Client: The target is a DUF2750 domain-containing protein: MKEQYLKNAEAFVGDVCDSLVLYGLFSEDNGWANCHAHDNSDAQAVYLFWSSEKLAKKLQNSEWADYKITAIELGVFLDSWLDGMQKQQVFAGLNWDENLYGLEIEAQVVKNSLLEKAQDISQNEAEELH

The starting minibinder is: MRHRELLRELIRELLKRPQQPSEELRRIVEEELGVDPRQVYRFFIVHLVRGGEFDDVFEEFFRKALSR

Structure prediction before any mutation:
């Protein structure tokens, strides 16, 4: 159970660092899809993100049916979103399944993981071009 | 390299619109430096998000690209 949630979060990090884009569900009336935290009493909310449109689409058949799958560029996520979320004690849910099961992750941890993965990819690319 | 200042400006544009790299940027980085625009974007965002200055990051990128 928790092993699968960790795998889903790790897939988000890897896939987003490769594609350079991630997705949320957005409504003009309600903003970005989010829910209450269950595992972290200090969290103000959990905002939800997916590494592909396909994964996000699974959630449109629930309470977020009227939300639009909306792309967020990785650079903007790293430079603006995660810092703002950290300051507001807003956690991230990464690649949660259609039943809304997944890890609640502190924004700074998400930022560090994405930067670390992006750096690893960038270094490997440089080494392959010798 | 005769494209150095042009490349600098094209990378600034890439950072603003990473999903729409210019054909001119693609040609320069692929033909002369052996990288594609995604590699360029990934390199820059890592350094800039960690507090690097654009001109310093550009010099580091250019130096690494020429060391091939």
């Amino acid at each position: 159970m928790k092993e699968q949630y960790l795998k889903n979060a790790e897939a988000f990090v890897g896939d987003v660092c490769d594609s350079l884009v991630l997705y949320g569900l957005f409504s003009e009336d309600n903003g970005w899809a989010n829910c209450h935290a269950h595992d972290n009493s200090d969290a103000q909310a959990v905002y939800l993100f997916w590494s592909s449109e396909k994964l996000a689409k699974k959630l449109q058949n629930s309470e977020w049916a009227d939300y639009k799958i909306t792309a967020i560029e990785l650079g903007v996520f790293l430079d603006s979103w995660l810092d703002g979320m950290q300051k507001q004690q807003v956690f991230a849910g990464l690649n949660w399944d259609e039943n809304l099961y997944g890890l609640e992750i502190e924004a700074q941890v998400v930022k560090n993981s994405l930067l670390e993965k992006a750096q690893d990819i960038s270094q490997n690319e440089a080494e392959e071009l010798h | 390299m005769r494209h150095r200042e042009l490349l600098r400006e094209l990378i600034r544009e890439l950072l603003k619109r990473p999903q729409q790299p210019s054909e001119e940027l693609r040609r320069i980085v692929e033909e002369e430096l052996g990288v594609d625009p995604r590699q360029v974007y990934r390199f820059f965002i890592v350094h800039l998000v960690r507090g690097g200055e654009f001109d310093d990051v550009f010099e580091e990128f250019f130096r690494k690209a020429l060391s091939r």

Consultant: Every structure and outcome here is a computed prediction, with no binding measurements behind it.

Client: What do Q39A and R42L do? In binder helix 3, Gln39 touches target Glu125, while Arg42 salt-bridges it, contacts target Ala118 and Ile121, and hydrogen-bonds to the Cys17 and Asp18 backbones.

Consultant: Predicted binding is much stronger, and this becomes the working design. Binder Ala39 still touches Glu125, and Leu42 nestles among target Leu20, Ala118 and Ile121. That nonpolar patch probably suits leucine better than a charged side chain, though the mutations aren't separated.

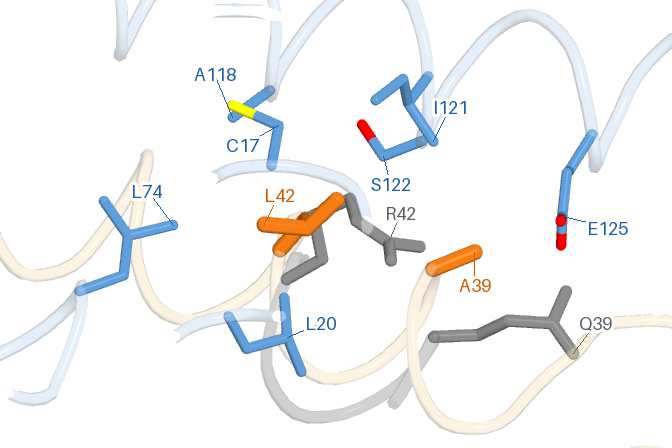
R42L and Q39A, with old side chains gray, new ones orange, and target residues including Leu20, Ile121 and Glu125 blue. Each close-up shows one of several predicted models, with close polar atoms joined by dashes; the text follows the consensus of the predictions, so the two can differ.

Client: And Q19R with R38K? Binder loop residue Gln19 touches target Val21; Arg38 lies against target Asp18 and Leu20, salt-bridging Asp18 and Glu125.

Consultant: Predicted affinity rises, and both mutations are kept. Binder Arg19 adds contact with target Leu20 and a salt bridge to Glu73, while Lys38 gives up only Glu125. The new charge pair plausibly helps.

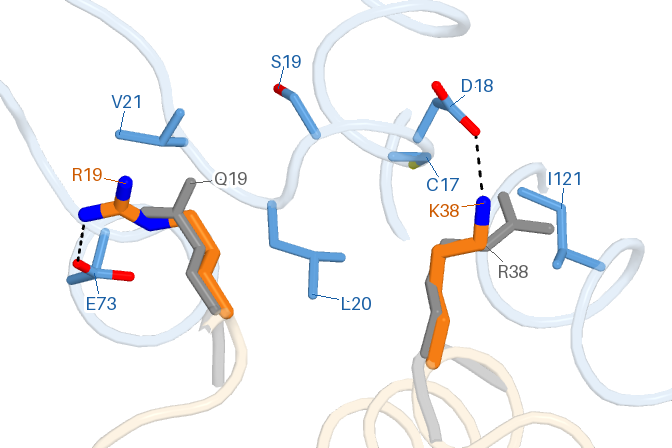
R38K and Q19R beside target Asp18, Leu20, Val21 and Glu73.

Client: How about L42F, I45M and V49A? Binder Leu42 sits in its nonpolar patch, Ile45 meets target Gly75, and Val49 meets target Leu78, Asp79 and Leu115.

Consultant: Predicted affinity falls sharply. Phe42 additionally reaches target Cys17 and Leu74, Met45 moves to target Leu78, and Ala49 retains only Leu115. Binder Tyr41 loses its hydrogen bond to the Gly75 backbone, so the added bulk may disturb the helix's fit.

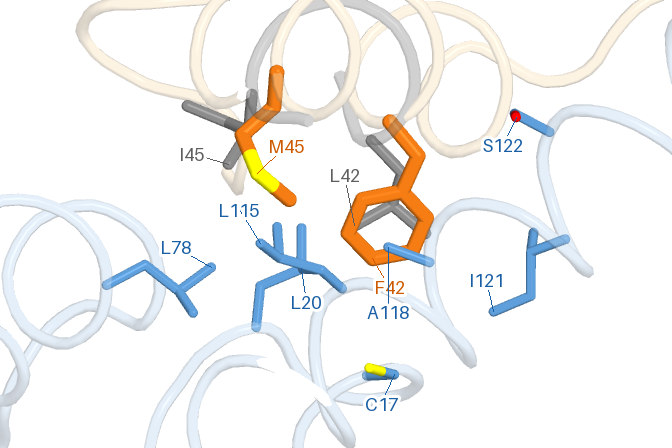
L42F and I45M near target Cys17, Leu20 and Leu78.

Client: What about H47R and S67A, where neither binder residue consistently touches the target?

Consultant: This mutant has much weaker predicted binding. Arg47 grazes target Ser122, Ala67 makes no lasting contact, and binder Arg19 loses target Leu20. These small changes don't explain so large a drop.

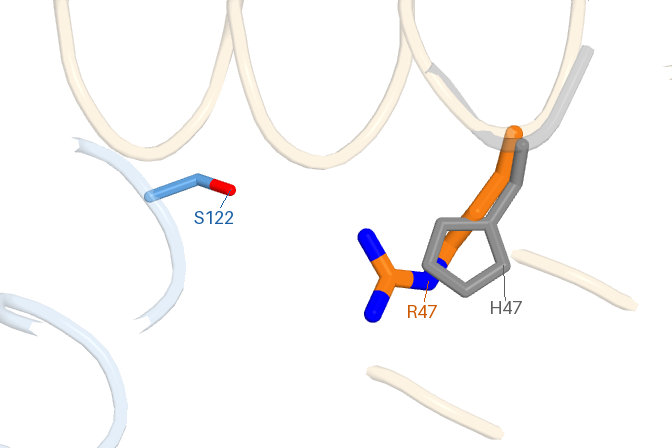
H47R beside target Ser122.

Client: What happens with R19A, F43Y and K64Y? Binder Arg19 engages target Leu20, Val21 and Glu73, Phe43 brushes target Ser122, and binder Lys64 has no regular partner.

Consultant: Predicted binding is weaker. Ala19 loses its hold, Tyr43 still brushes Ser122, and Tyr64 just reaches target Ala126. Losing the arginine's packing and salt bridge is the likeliest cause.

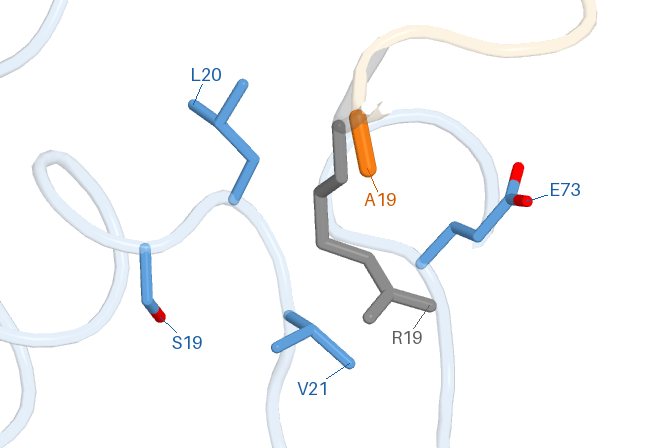
R19A near target Leu20, Val21 and Glu73.

Client: Suppose F43Y comes with V49A, changing the light touch on target Ser122 and the packing against Leu78, Asp79 and Leu115?

Consultant: Predicted affinity falls. Binder Tyr43 gains nothing, and Ala49 only skims target Lys111 and Leu115. Alanine may be too short to cover this surface well.

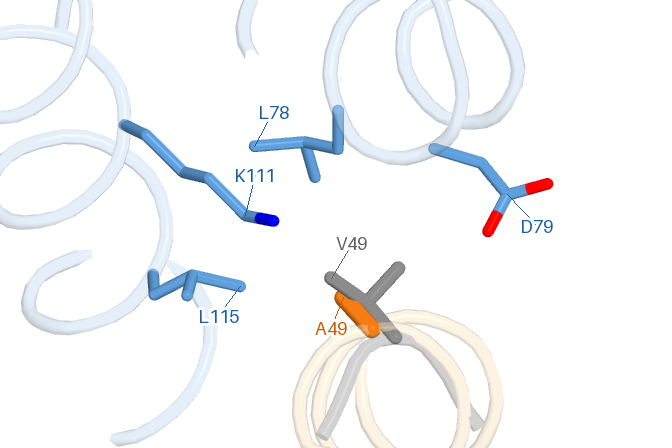
V49A among target Leu78, Asp79, Lys111 and Leu115.

Client: And V49A with D36T? Binder Val49 has those same partners, and loop residue Asp36 grazes target Glu125.

Consultant: Predicted binding is essentially unchanged, so the working design stays. Thr36 hydrogen-bonds to Glu125, while Ala49 touches target Leu78 and makes a backbone hydrogen bond to Lys111. These bonds may offset the lost packing, as might removing a negative charge near Glu125.

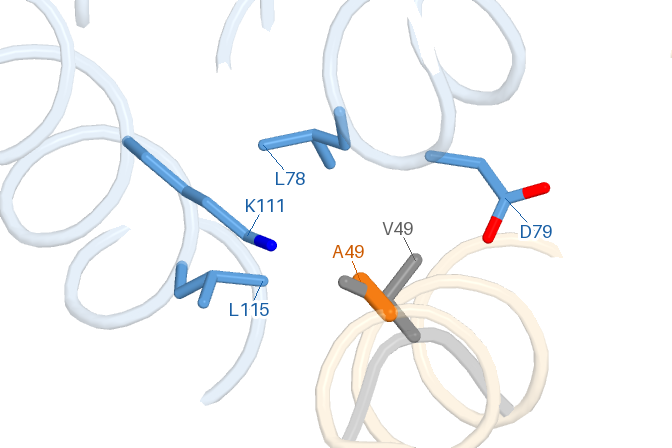
V49A with target Leu78, Asp79, Lys111 and Leu115.

Client: What of K38A, Y41L and R68A? Binder Lys38 salt-bridges target Asp18, Tyr41 hydrogen-bonds to the target's Gly75 backbone, and both touch Leu20. Binder Arg68 rests on target Leu129.

Consultant: Predicted binding is far weaker, and the binder cannot be placed reliably, so there are no new contacts to read. Losing the salt bridge and hydrogen bond together could be responsible.

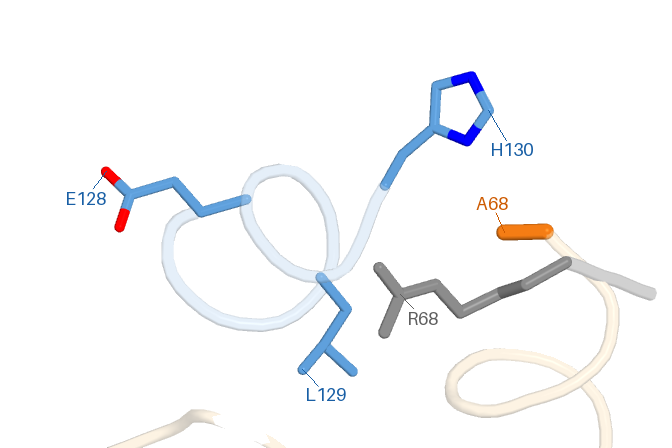
R68A near target Glu128, Leu129 and His130.

Client: How do V46H and R50K fare? Binder Val46 lies against target Ala118 and Gln119, and Arg50 hydrogen-bonds to that glutamine.

Consultant: There is a fall in predicted affinity. His46 keeps Gln119 and hydrogen-bonds to the target's Leu115 backbone but leaves Ala118; Lys50 touches Leu115 without bonding to Gln119. Compact valine and longer-reaching arginine seem the better fit.

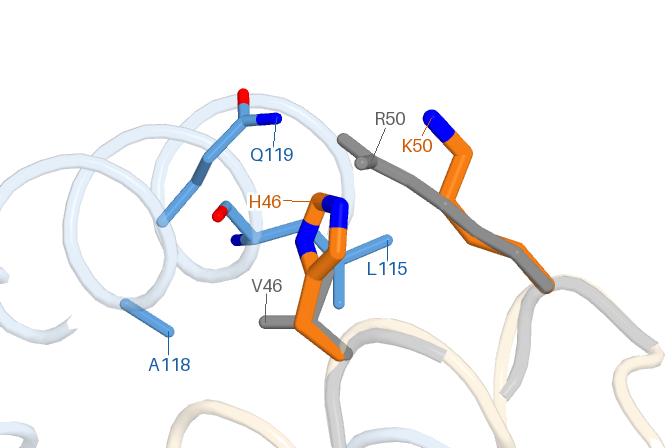
V46H and R50K facing target Leu115, Ala118 and Gln119.

Client: What about L6R, A39Q and F62L? Binder Ala39 touches target Glu125, while binder Leu6 and Phe62 lack persistent target contacts.

Consultant: Predicted binding is stronger, and all three enter the working design. Gln39 hydrogen-bonds to the backbones of target Ile121 and Asn124 and touches Ser122; binder Arg6 and Leu62 remain off the interface. Glutamine's amide is the likely contributor. It lacks these bonds in the starting design, so its value may depend on neighbors such as binder Leu42.

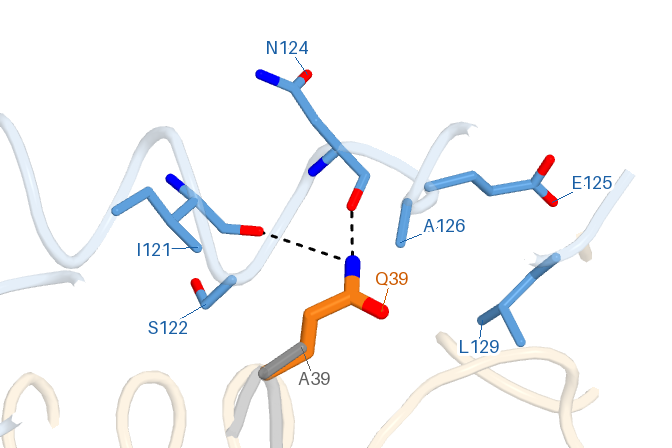
A39Q beside target Ile121, Ser122 and Asn124.

Client: And L42R, V46I and V49A? Binder Leu42 contacts target Leu20, Ala118 and Ile121; the valines cover target Ala118, Gln119, Leu78, Asp79 and Leu115.

Consultant: Predicted affinity falls steeply, and the binder shifts position. Arg42 bonds to target Cys17's backbone and Glu125 but leaves Leu20, Ile46 keeps only Ala118, and Ala49 only Leu115. Binder Lys38 also loses target Asp18. The new polar contacts apparently cannot repay these losses.

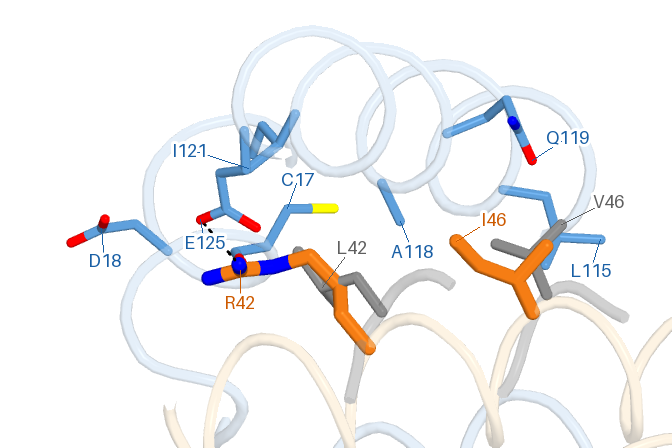
L42R and V46I near target Cys17, Ala118 and Glu125.

Client: What do Y41D, F43S and R50V give? Binder Tyr41 engages target Leu20 and Gly75, Phe43 skims target Ser122, and Arg50 bonds to target Gln119.

Consultant: Much weaker predicted binding, with no trustworthy arrangement of the complex. Removing two aromatic rings and the side chains that supply hydrogen bonds may cost too much, but no single mutation can be blamed.

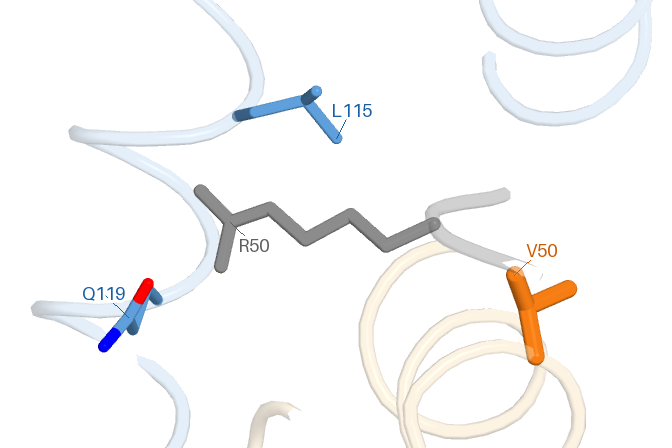
R50V, laid onto the working design's pose, beside target Leu115 and Gln119.

Client: How about R19K, Q39H and Y41L? Binder Arg19 pairs with target Glu73, Gln39 bonds to target Ile121 and Asn124, and Tyr41 to target Gly75.

Consultant: Predicted affinity falls a long way. Lys19 only brushes target Val21 and Glu73. His39 touches target Ile121 and Ser122, and Leu41 target Leu20, but neither hydrogen-bonds. Packing alone seems a poor substitute for those polar links.

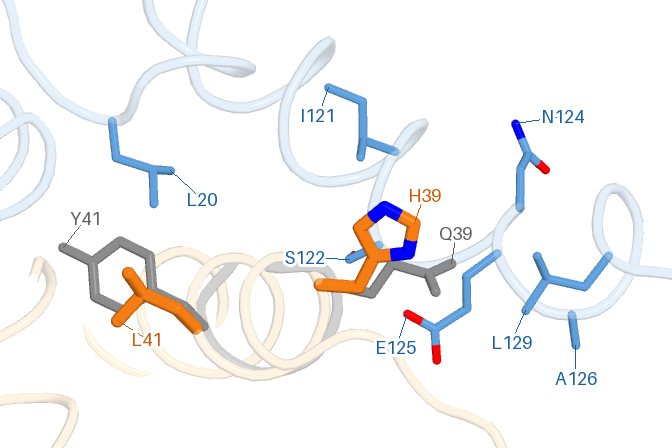
Q39H and Y41L near target Leu20, Ile121 and Ser122.

Client: What if L42R and V49A come without V46I? The old residues cover the target patches around Leu20 and Leu78, respectively.

Consultant: Predicted binding is again far weaker, so the drop doesn't require V46I. Binder Arg42 trades target Leu20 for Cys17 and Glu125, and Ala49 retains only target Leu115. Both patches probably suffer from poorer packing.

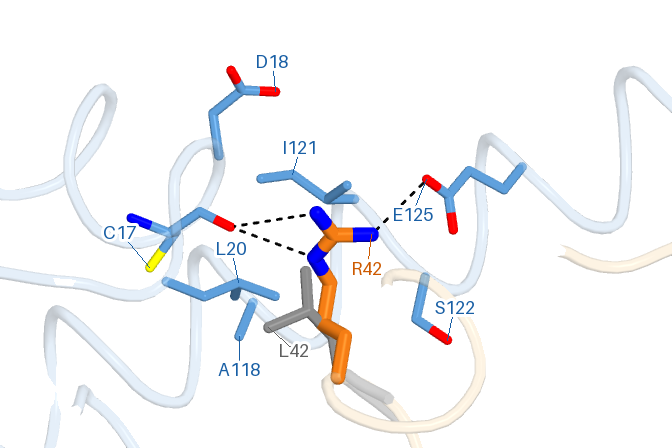
L42R among target Cys17, Leu20, Ile121 and Glu125.

Client: And R19L, K38A and V46M? Binder Arg19 and Lys38 salt-bridge target Glu73 and Asp18, respectively, and Val46 meets target Ala118 and Gln119.

Consultant: The mutant's predicted affinity falls greatly, and its placement is too uncertain to interpret. Neither leucine nor alanine can form a salt bridge, which may explain it, though the longer methionine could contribute.

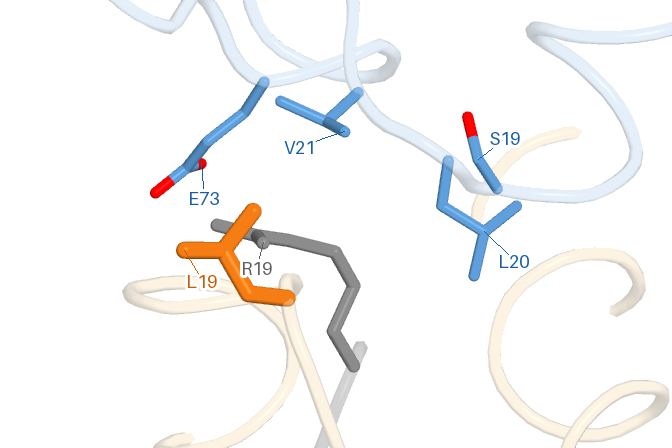
R19L beside target Leu20, Val21 and Glu73.

Client: What follows from Q39A and V46I? Binder Gln39 bonds to the target backbone at Ile121 and Asn124, and Val46 rests against target Ala118 and Gln119.

Consultant: Predicted binding is weaker. Ile46 keeps valine's partners, whereas Ala39 merely touches target Glu125, which binder Arg68 stops packing against. The missing hydrogen bonds are the likelier cause, suggesting that R42L drives the first mutant's gain.

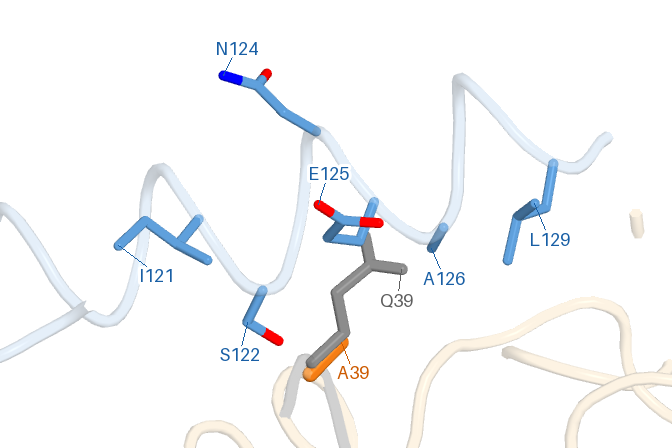
Q39A near target Ile121, Asn124 and Glu125.

Client: How does V29L with L42R do? Binder Val29, in helix 2, has no stable target contact; Leu42 sits against target Leu20, Ala118 and Ile121.

Consultant: Predicted affinity falls heavily. Leu29 stays off the interface. Arg42 bonds to target Cys17 and Glu125 but keeps only Ile121 of the patch. As in every L42R mutant, binder Lys38 loses target Asp18 and binder Arg19 loses target Leu20, suggesting that arginine here unsettles nearby contacts.

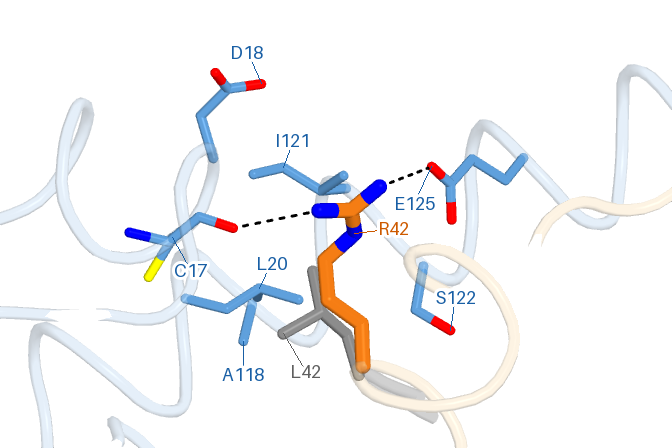
L42R with target Cys17, Asp18, Leu20 and Glu125.

Client: Which design comes out best overall?

Consultant: The working design, whose predicted binding is much stronger than the start's. It carries L6R, Q19R, R38K, R42L and F62L, with position 39 back at glutamine: MRHRERLRELIRELLKRPRQPSEELRRIVEEELGVDPKQVYLFFIVHLVRGGEFDDVFEEFLRKALSR

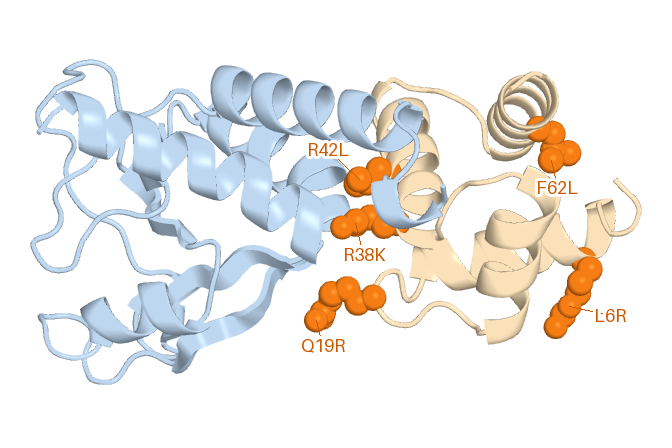
The final complex, with the target pale blue, the binder pale orange, and side chains that differ from the start as orange spheres.

Client: So what does this target want from a binder?

Consultant: The predictions favor modestly sized nonpolar side chains along helix 3: Leu42 against target Leu20, Ala118 and Ile121, Ile45 against target Leu74, Val46 against target Ala118 and Gln119, and Val49 against target Leu78 and Leu115. Around them, they favor positive binder residues, Arg19 and Lys38, facing target Glu73 and Asp18. Binder Gln39 and Tyr41 supply hydrogen bonds to the target backbone, and Arg50 to target Gln119.

They argue against arginine or a bulky ring at binder position 42, and against stripping away the surrounding salt bridges and hydrogen bonds. Alanine at 49 is tolerated only alongside D36T. Because the mutations come in groups, each preference for a single position remains an inference.